# Reading the interface between a minibinder and a CesT family chaperone

The surface covered by this binder was a stretch of β-sheet, where valine, leucine, cysteine and tyrosine side chains lay beside serine and threonine, bordered by loops rich in acidic residues. It belonged to a Tir chaperone (CesT) family protein from Desulfovibrionales. The 70-residue minibinder met it with its second and third helices.

Target sequence: MDIMHNAQAIMDYINTAISGDGLKLDENGVASLTIEEDIVCLFCVLEAEKMLVATLYLGRINQSDSNLLYEMMCGNYMGAYTAGGTLGIDSEEGLVALHQHFPLPVDEPAWIEEPLSALIGAARYWRDKLSASVSGVGETAHVSAAEAMLRV

Starting binder sequence: GLTFSETLQLMAAEFREAVANGADLEEIQVLAFKMDLFRNQAIRAGEASAEDQERFRQTFRELFALYDAS

Here is the predicted structure of the unmutated complex.
């Protein structure tokens, strides 16, 4: 099975599902899209490892916000609030991402929809928490963690 | 082929040009993620010395300082 061909079929499926006209793997096996105007999702094919990696960029954290950092660590515990993905931060600029690996090849590109939707839901939950922390006013403070995770 | 340092300089030039042209957050985020991917792949392949990694960190900070000021 050609891993790059299989990954491109997944990108084609996602394009159809979101009326896409821009999700295409480049020469490095990378494609990107923006979800709801504020969450960048980057897809990267790790051909040798036979993996598709989805990385959802959530924003920047004030690295002195120890309460939010603790919450993120708790959210990662056993995948509790990450839909099985992993939260991480960049030590230099506080860039926050949620990412997940999907094994390739897949028999049907549509298989990606359910786990990707769950990952996007988790990303929205953490994006809202990051936004509330920066503003100091939690306009999303009324949405429970469980409710946000179930909306995907 | 290009060394780690040479590739980093090319990616940094692309980032700086994007900032100068008024790149939006989406474009900047994509460029940053591609730089991170390059660094991580080079580390996994044993092609990024400790000096290369420190140079990457310093360059990354400088690029974001430029973006933040724009």
């Amino acid at each position: 099975m050609d891993i790059m061909h299989n990954a491109q079929a997944i990108m084609d499926y996602i394009n159809t599902a979101i009326s896409g006209d821009g999700l295409k793997l480049d020469e490095n096996g990378v494609a990107s899209l923006t979800i709801e105007e504020d969450i960048v999702c980057l897809f990267c094919v790790l051909e040798a490892e036979k993996m598709l990696v989805a990385t959802l960029y959530l924003g920047r954290i004030n690295q002195s916000d120890s309460n939010l950092l603790y919450e993120m660590m708790c959210g990662n515990y056993m995948g509790a609030y990450t839909a099985g993905g992993t939260l991480g931060i960049d030590s230099e600029e506080g860039l926050v991402a949620l990412h997940q690996h999907f094994p390739l090849p897949v028999d049907e590109p549509a298989w990606i929809e359910e786990p990707l939707s769950a990952l996007i839901g988790a990303a929205r939950y953490w994006r809202d928490k990051l936004s509330a922390s920066v503003s100091g006013v939690g306009e999303t403070a009324h949405v429970s963690a469980a409710e946000a995770m179930l909306r995907v | 082929g290009l060394t780690f340092s040479e590739t980093l300089q090319l990616m940094a030039a692309e980032f700086r040009e994007a900032v100068a042209n008024g790149a939006d957050l989406e474009e900047i985020q994509v460029l940053a993620f591609k730089m991170d991917l390059f660094r991580n792949q080079a580390i996994r392949a044993g092609e990024a010395s400790a000096e290369d990694q420190e140079r990457f960190r310093q360059t990354f900070r400088e690029l974001f300082a430029l973006y933040d000021a724009s």

All structures and changes in binding described here were computed, not measured. Each trial was made on the working design, the best variant up to that point, and compared with it.

In the starting model, binder helix 2 laid Glu26, Gln29, Phe33 and Leu37 across the sheet, while its Lys34 paired with target Asp26. Helix 3 set Arg57, Phe60, Arg61 and Phe64 against the region of target Glu92, Glu93 and Leu95, and its Asp68 paired with target Arg60.

## The end of helix 3 and the middle of helix 2

In trial 1, I called Phe64Lys neutral for predicted binding. The phenylalanine had rested against target Glu93 and Leu95. The lysine formed a salt bridge with Glu93 and, in a shifted pose, met the target's C-terminal Leu150, Arg151 and Val152, hydrogen bonding to the Arg151 backbone. Other contacts were exchanged too, and the salt bridge from binder Arg61 to target Glu92 was lost. Gains and losses may have cancelled, and Phe64 stayed.

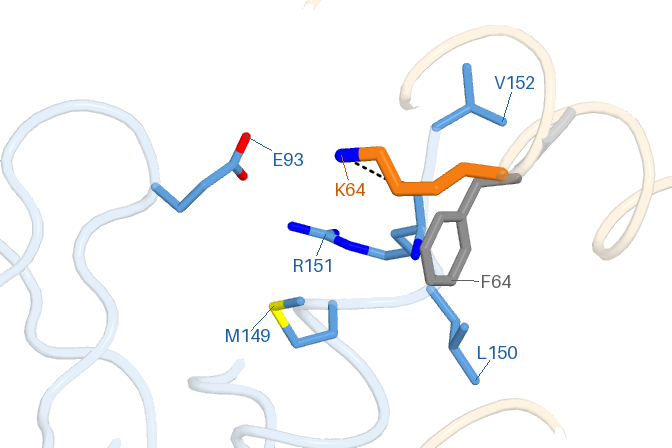
Phe64Lys near target Glu93 and Met149 to Val152, with the old binder laid onto the new pose, the old side chain gray, the new one orange and target residues blue. Throughout, dashed lines are the polar contacts of just the one model drawn; only those that persist from model to model count as bonds in the text.

Leu37His, in trial 2, had a neutral influence on modelled binding. The leucine had touched target Cys44, and the histidine kept that contact while also reaching target Val30. The site apparently tolerated a compact, partly polar ring, but the added contact brought no clear advantage, so Leu37 was retained.

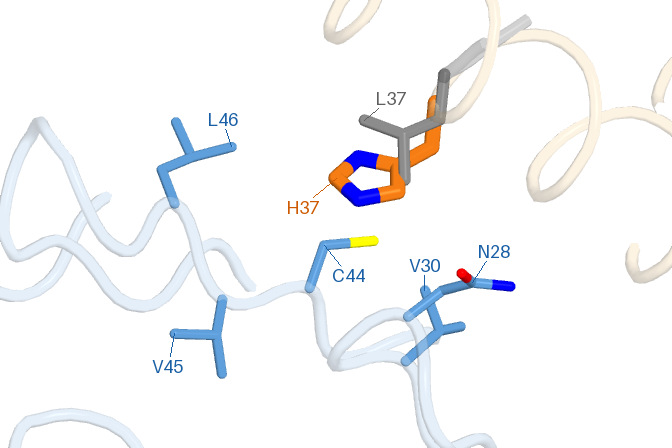
Leu37His beside target Asn28, Val30, Cys44, Val45 and Leu46.

Trial 3 applied Leu37Tyr and yielded a binder predicted to be looser. Leucine had sat against target Cys44, but the variant could not be placed reliably, leaving no new contacts to interpret. Since histidine had been tolerated, the greater length of tyrosine was a possible cause. The substitution was dropped.

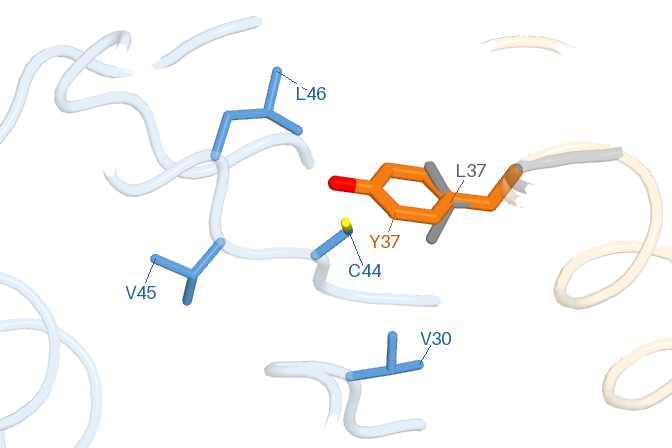
Leu37Tyr, with the variant laid onto the earlier design's pose, near target Val30, Cys44, Val45 and Leu46.

I rated Asp68Glu, in trial 4, a draw for predicted binding. The aspartate had formed a salt bridge with target Arg60 while lying near the similarly charged Glu93. Glutamate, one methylene longer, found no lasting partner. The pose shifted, bringing binder Phe33 onto target Val30 and costing helix 3 contacts with target Glu92, Glu93 and Leu95. Giving up an attraction and a repulsion together may explain the even result. Asp68 remained.

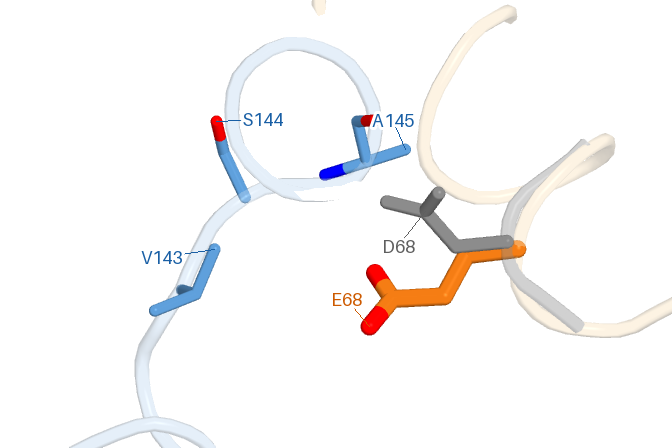
Asp68Glu, with the old binder laid onto the new pose, and target Val143, Ser144 and Ala145.

## Helix 3 against the acidic loop

Phe60Leu, in trial 5, favored binding in the prediction and entered the working design. The phenylalanine had leaned on target Glu93 and Leu95, whereas the leucine only grazed Asp90 and Glu93, so local contacts did not explain the gain. On helix 2, however, binder Leu25 now reached target Val40, and binder Glu26 gained contact with target Leu33 and a hydrogen bond to the Thr34 backbone. Removing a rigid ring may have let the neighboring helix settle more closely.

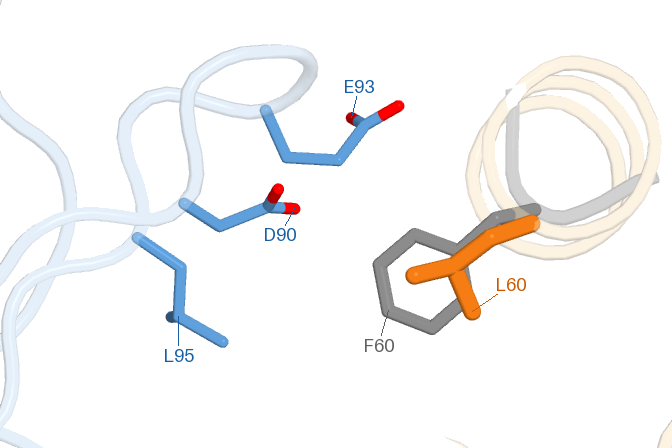
Phe60Leu with target Asp90, Glu93 and Leu95.

In trial 6, Phe64Trp yielded a tighter predicted binder and was carried forward. In the working design, Phe64 had touched only target Glu93. Tryptophan spanned both Glu93 and Leu95, and binder Lys34 picked up a contact with target Asn28. The larger indole ring plausibly covered nonpolar surface that the phenyl ring no longer reached.

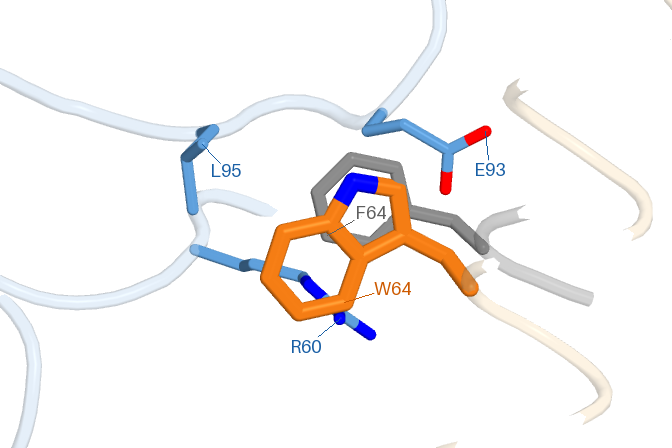
Phe64Trp with target Arg60, Glu93 and Leu95.

## Helix 2 over the sheet

I judged Gln29Leu, in trial 7, a winner for predicted binding, and it joined the working design. Glutamine had lain against target Val40 and Tyr57. Leucine kept both and added Leu95, although binder Leu25 lost its contact with Val40. Burying an amide without a hydrogen bond partner is costly, so a hydrocarbon of similar size probably suited this hydrophobic cluster better.

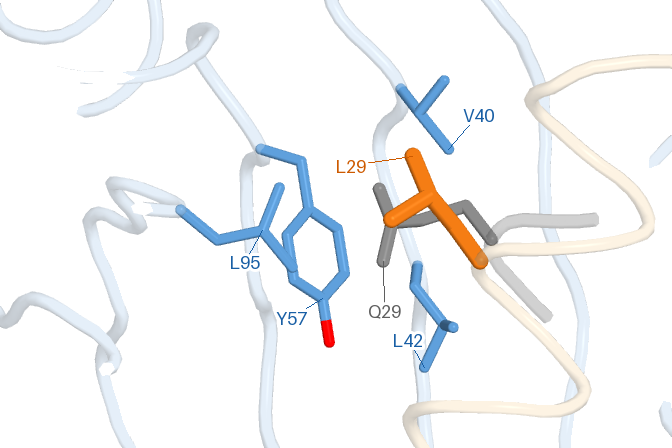
Gln29Leu among target Val40, Leu42, Tyr57 and Leu95.

At the same position, Leu29Val disfavored modelled binding in trial 8. Valine still met target Val40 and Tyr57 but fell short of Leu95. Binder Phe33 traded target Cys44 for Thr55 and Tyr57, and binder Leu25 also met Tyr57, without making up the difference. Hydrophobicity alone seemed insufficient: reach probably mattered, and β-branched valine is also less suited to a helix. Leu29 was kept.

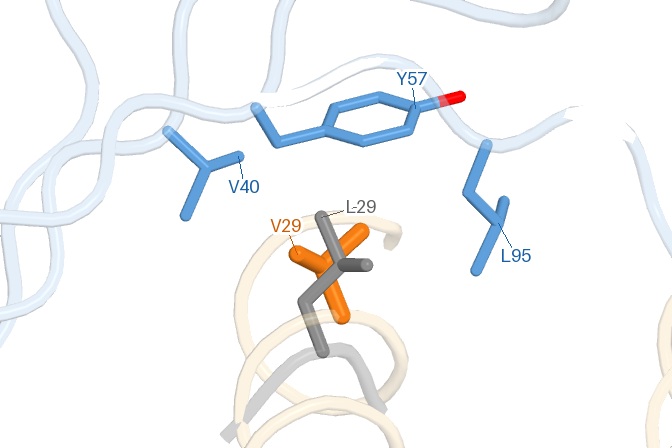
Leu29Val with target Val40, Tyr57 and Leu95.

## The helix 3 face near target Arg60 and Glu93

Asp68Lys, applied in trial 9, gave a binder predicted to be equivalent to the working design. The charge reversal replaced a salt bridge to target Arg60 with one to Glu93, the acid that had been an awkward neighbor for aspartate. Meanwhile, binder Leu29 lost touch with target Leu95. With target residues of both signs nearby, either charge could apparently find a partner. Asp68 stayed.

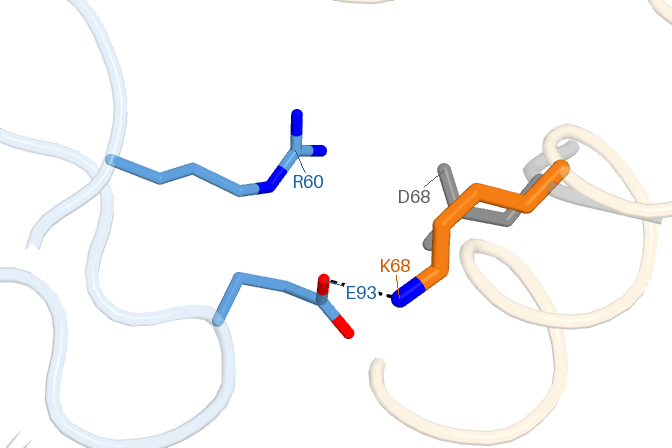
Asp68Lys with target Arg60 and Glu93.

In trial 10, I called Trp64Gln a loser for predicted binding, by a wide margin. The indole's contacts with target Glu93 and Leu95 disappeared, and the binder took a different pose, with glutamine touching target Leu150 and hydrogen bonding to the backbone of Met149 and Leu150. Lysine at this position had also moved the binder, though at no clear cost relative to phenylalanine. Together, these results suggested that an aromatic ring helped hold the pose, and Trp64 was retained.

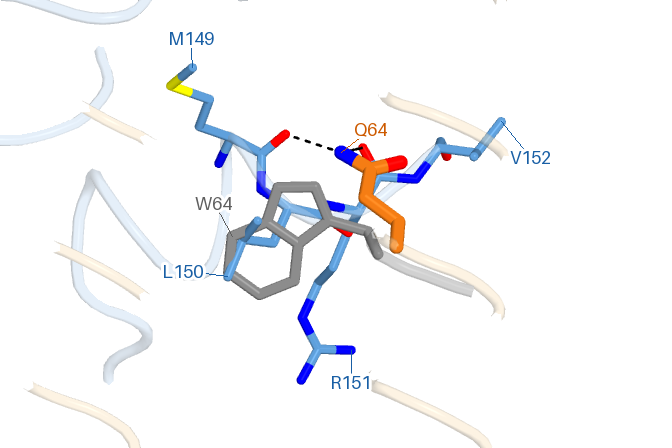
Trp64Gln, with the old binder laid onto the new pose, near target Met149, Leu150, Arg151 and Val152.

## Along helix 2 and its neighboring helices

Trial 11 combined Glu26Ala/Arg44Val, which disfavored computed binding and was set aside. Binder Glu26 had hydrogen bonded to target Ser32 and Thr34 and to the backbone of Leu33 and Thr34, whereas alanine kept only a contact with Val40. Binder Arg44 had formed a salt bridge with target Glu49, and valine found no regular partner. A new contact between binder Val30 and target Val30 did not compensate. The lost hydrogen bonds were a plausible cause, but neither substitution was tested alone.

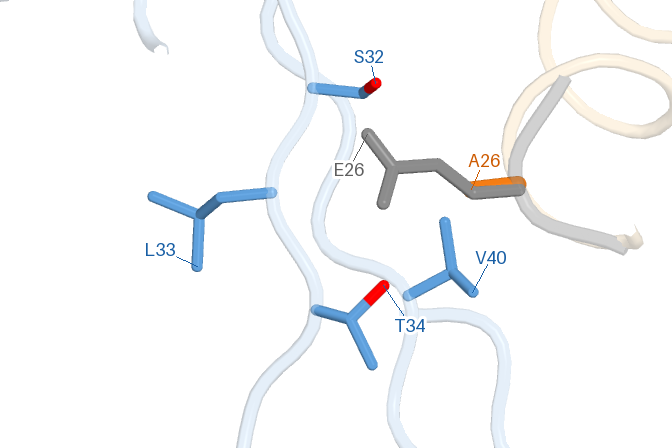
Glu26Ala with target Ser32, Leu33, Thr34 and Val40.

Val19Ile, in trial 12, yielded a binder expected to match the working design. This position lay on helix 1, and neither residue made persistent contact with the target. The extra carbon presumably had little bearing on the interface, and Val19 remained.

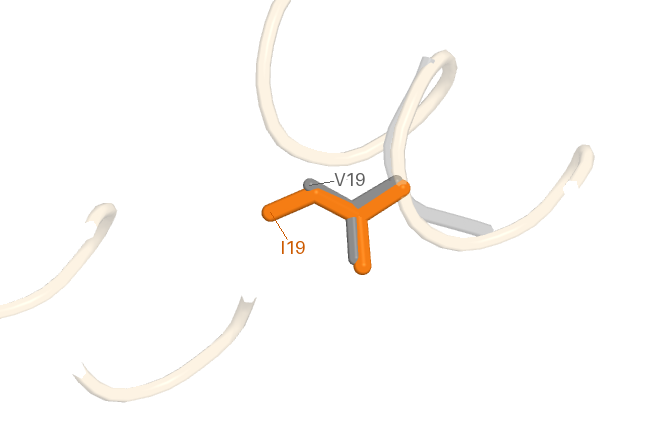
Val19Ile on the binder, with no target residue close enough to be drawn.

I rated Leu29Ala/Arg57Lys, in trial 13, a heavy loss for predicted binding. Alanine stayed against target Val40 and Tyr57 but lost Leu95, while lysine rested on target Glu92 as arginine had. New contacts from binder Leu25 to target Val40 and from binder Arg61 to target Glu93 did not rescue it, nor did the separation of binder Asp68 from Glu93. The earlier valine result pointed toward the shortened side chain at position 29, though a share for Arg57Lys could not be excluded. Neither was kept.

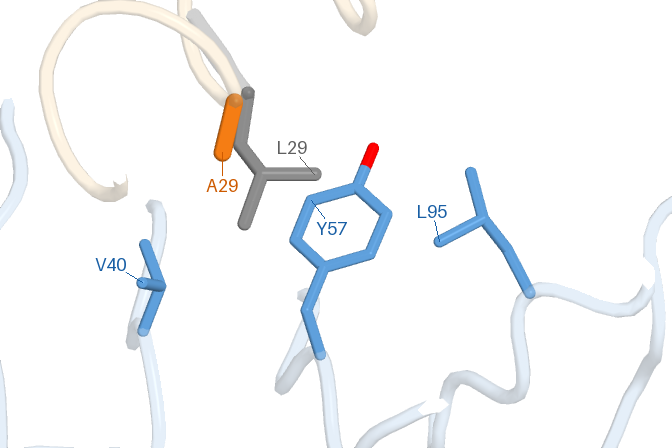
Leu29Ala with target Val40, Tyr57 and Leu95.

Arg44Tyr had a neutral influence on predicted binding in trial 14. The salt bridge to target Glu49 vanished, and tyrosine made no stable contact in its place. That ion pair therefore seemed to contribute little, as is common where water competes for the charges. This strengthened the suspicion that Glu26Ala had been the costly part of trial 11. Arg44 stayed.

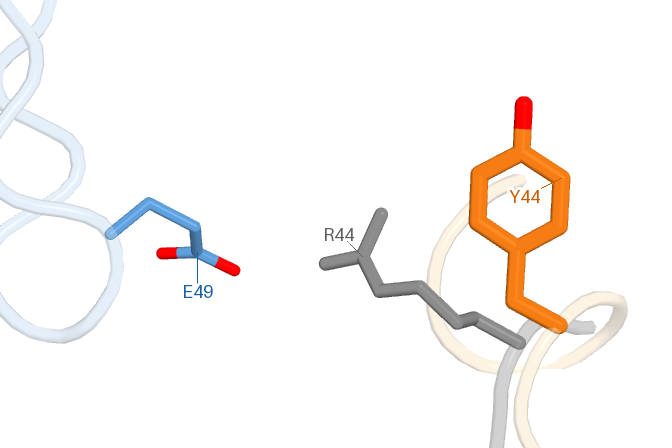
Arg44Tyr with target Glu49.

## The acidic loop and the adjoining sheet

In trial 15, Leu60Lys/Arg61Val yielded a binder modelled as tighter, and both substitutions were carried forward. Leu60 had only brushed target Glu93, whereas lysine formed salt bridges with Asp90 and Glu92 and lay along the latter. At binder position 61, valine replaced arginine's salt bridge to Glu92 with simple packing, and binder Trp64 gained contact with target Arg60. In effect, a positive charge had moved one position, to where it could engage both acids. That was a reasonable explanation, although the gain belonged to the pair.

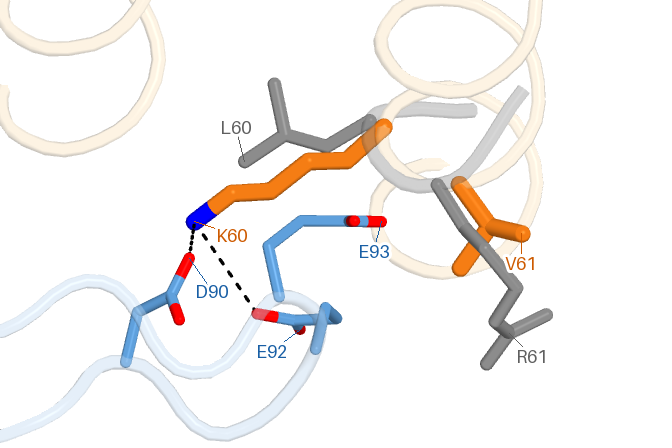
Leu60Lys/Arg61Val with target Asp90, Glu92 and Glu93.

I judged Phe33Tyr, in trial 16, neutral for computed binding. Both rings sat on target Leu42 and Cys44, and tyrosine also reached Thr55. Its hydroxyl made no hydrogen bond to the target, so the added contact may have offered little. Phe33 was retained.

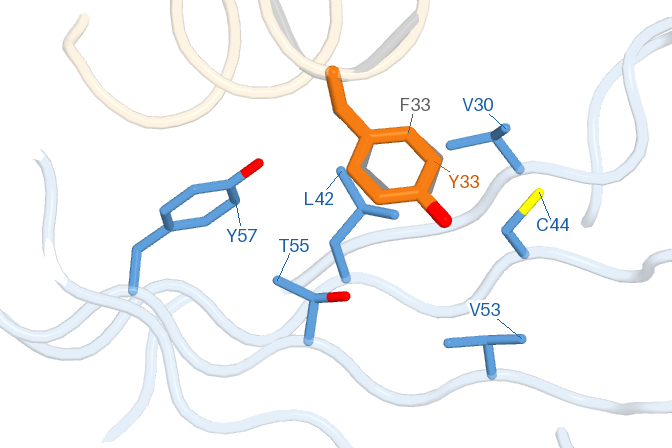
Phe33Tyr among target Val30, Leu42, Cys44, Val53, Thr55 and Tyr57.

Lys60Glu, in trial 17, disfavored binding in the prediction. The lysine's salt bridges to target Asp90 and Glu92 gave way to a carboxylate close to Asp90. Binder Arg57 formed a salt bridge with Glu92, but that did not restore the balance. This single substitution supported the inference that the loop preferred a positive charge at position 60, and Lys60 stayed.

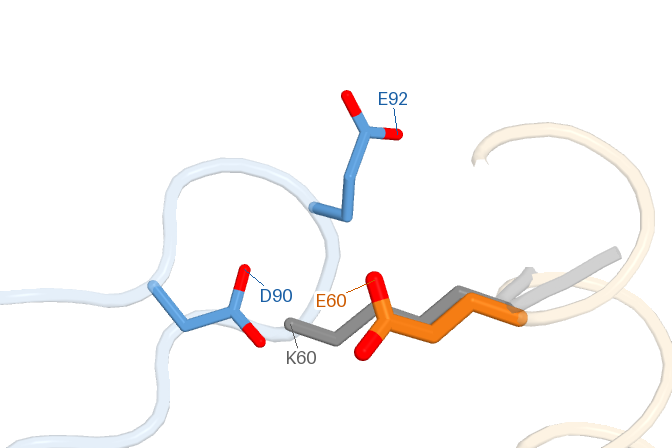
Lys60Glu with target Asp90 and Glu92.

## The interface as a whole

The best design overall was the one from trial 15, carrying Gln29Leu/Phe60Lys/Arg61Val/Phe64Trp relative to the start. It ranked far above the starting design in predicted binding, and its interface was modelled with confidence.

Final binder sequence: GLTFSETLQLMAAEFREAVANGADLEEILVLAFKMDLFRNQAIRAGEASAEDQERFRQTKVELWALYDAS

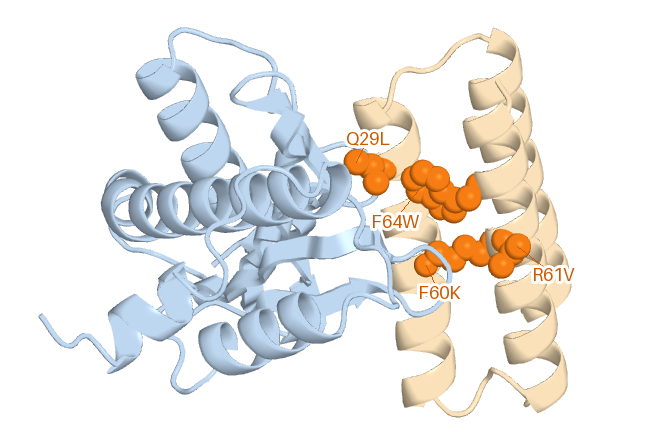
The whole final complex, with the target pale blue, the binder pale orange and the side chains that differ from the start shown as orange spheres.

Over the sheet, the predictions favored hydrophobic side chains with enough reach. Leucine at binder position 29 spanned target Val40, Tyr57 and Leu95, and tryptophan at 64 covered target Arg60, Glu93 and Leu95. Either phenylalanine or tyrosine served at 33, over target Leu42 and Cys44, and either leucine or histidine at 37.

Around that core, they favored well-placed polar groups: lysine at binder position 60, accompanied by valine at 61, facing target Asp90 and Glu92, and probably glutamate at 26 for hydrogen bonds to target Ser32 and Thr34. Binder Lys34 also paired with target Asp26, but was never varied. Binder positions 19, 44 and 68 were indifferent to the single substitutions tried.

The predictions argued against shortening the side chain at 29, placing tyrosine at 37, putting an acid or a bulky phenyl ring at 60, and exchanging the indole at 64 for glutamine.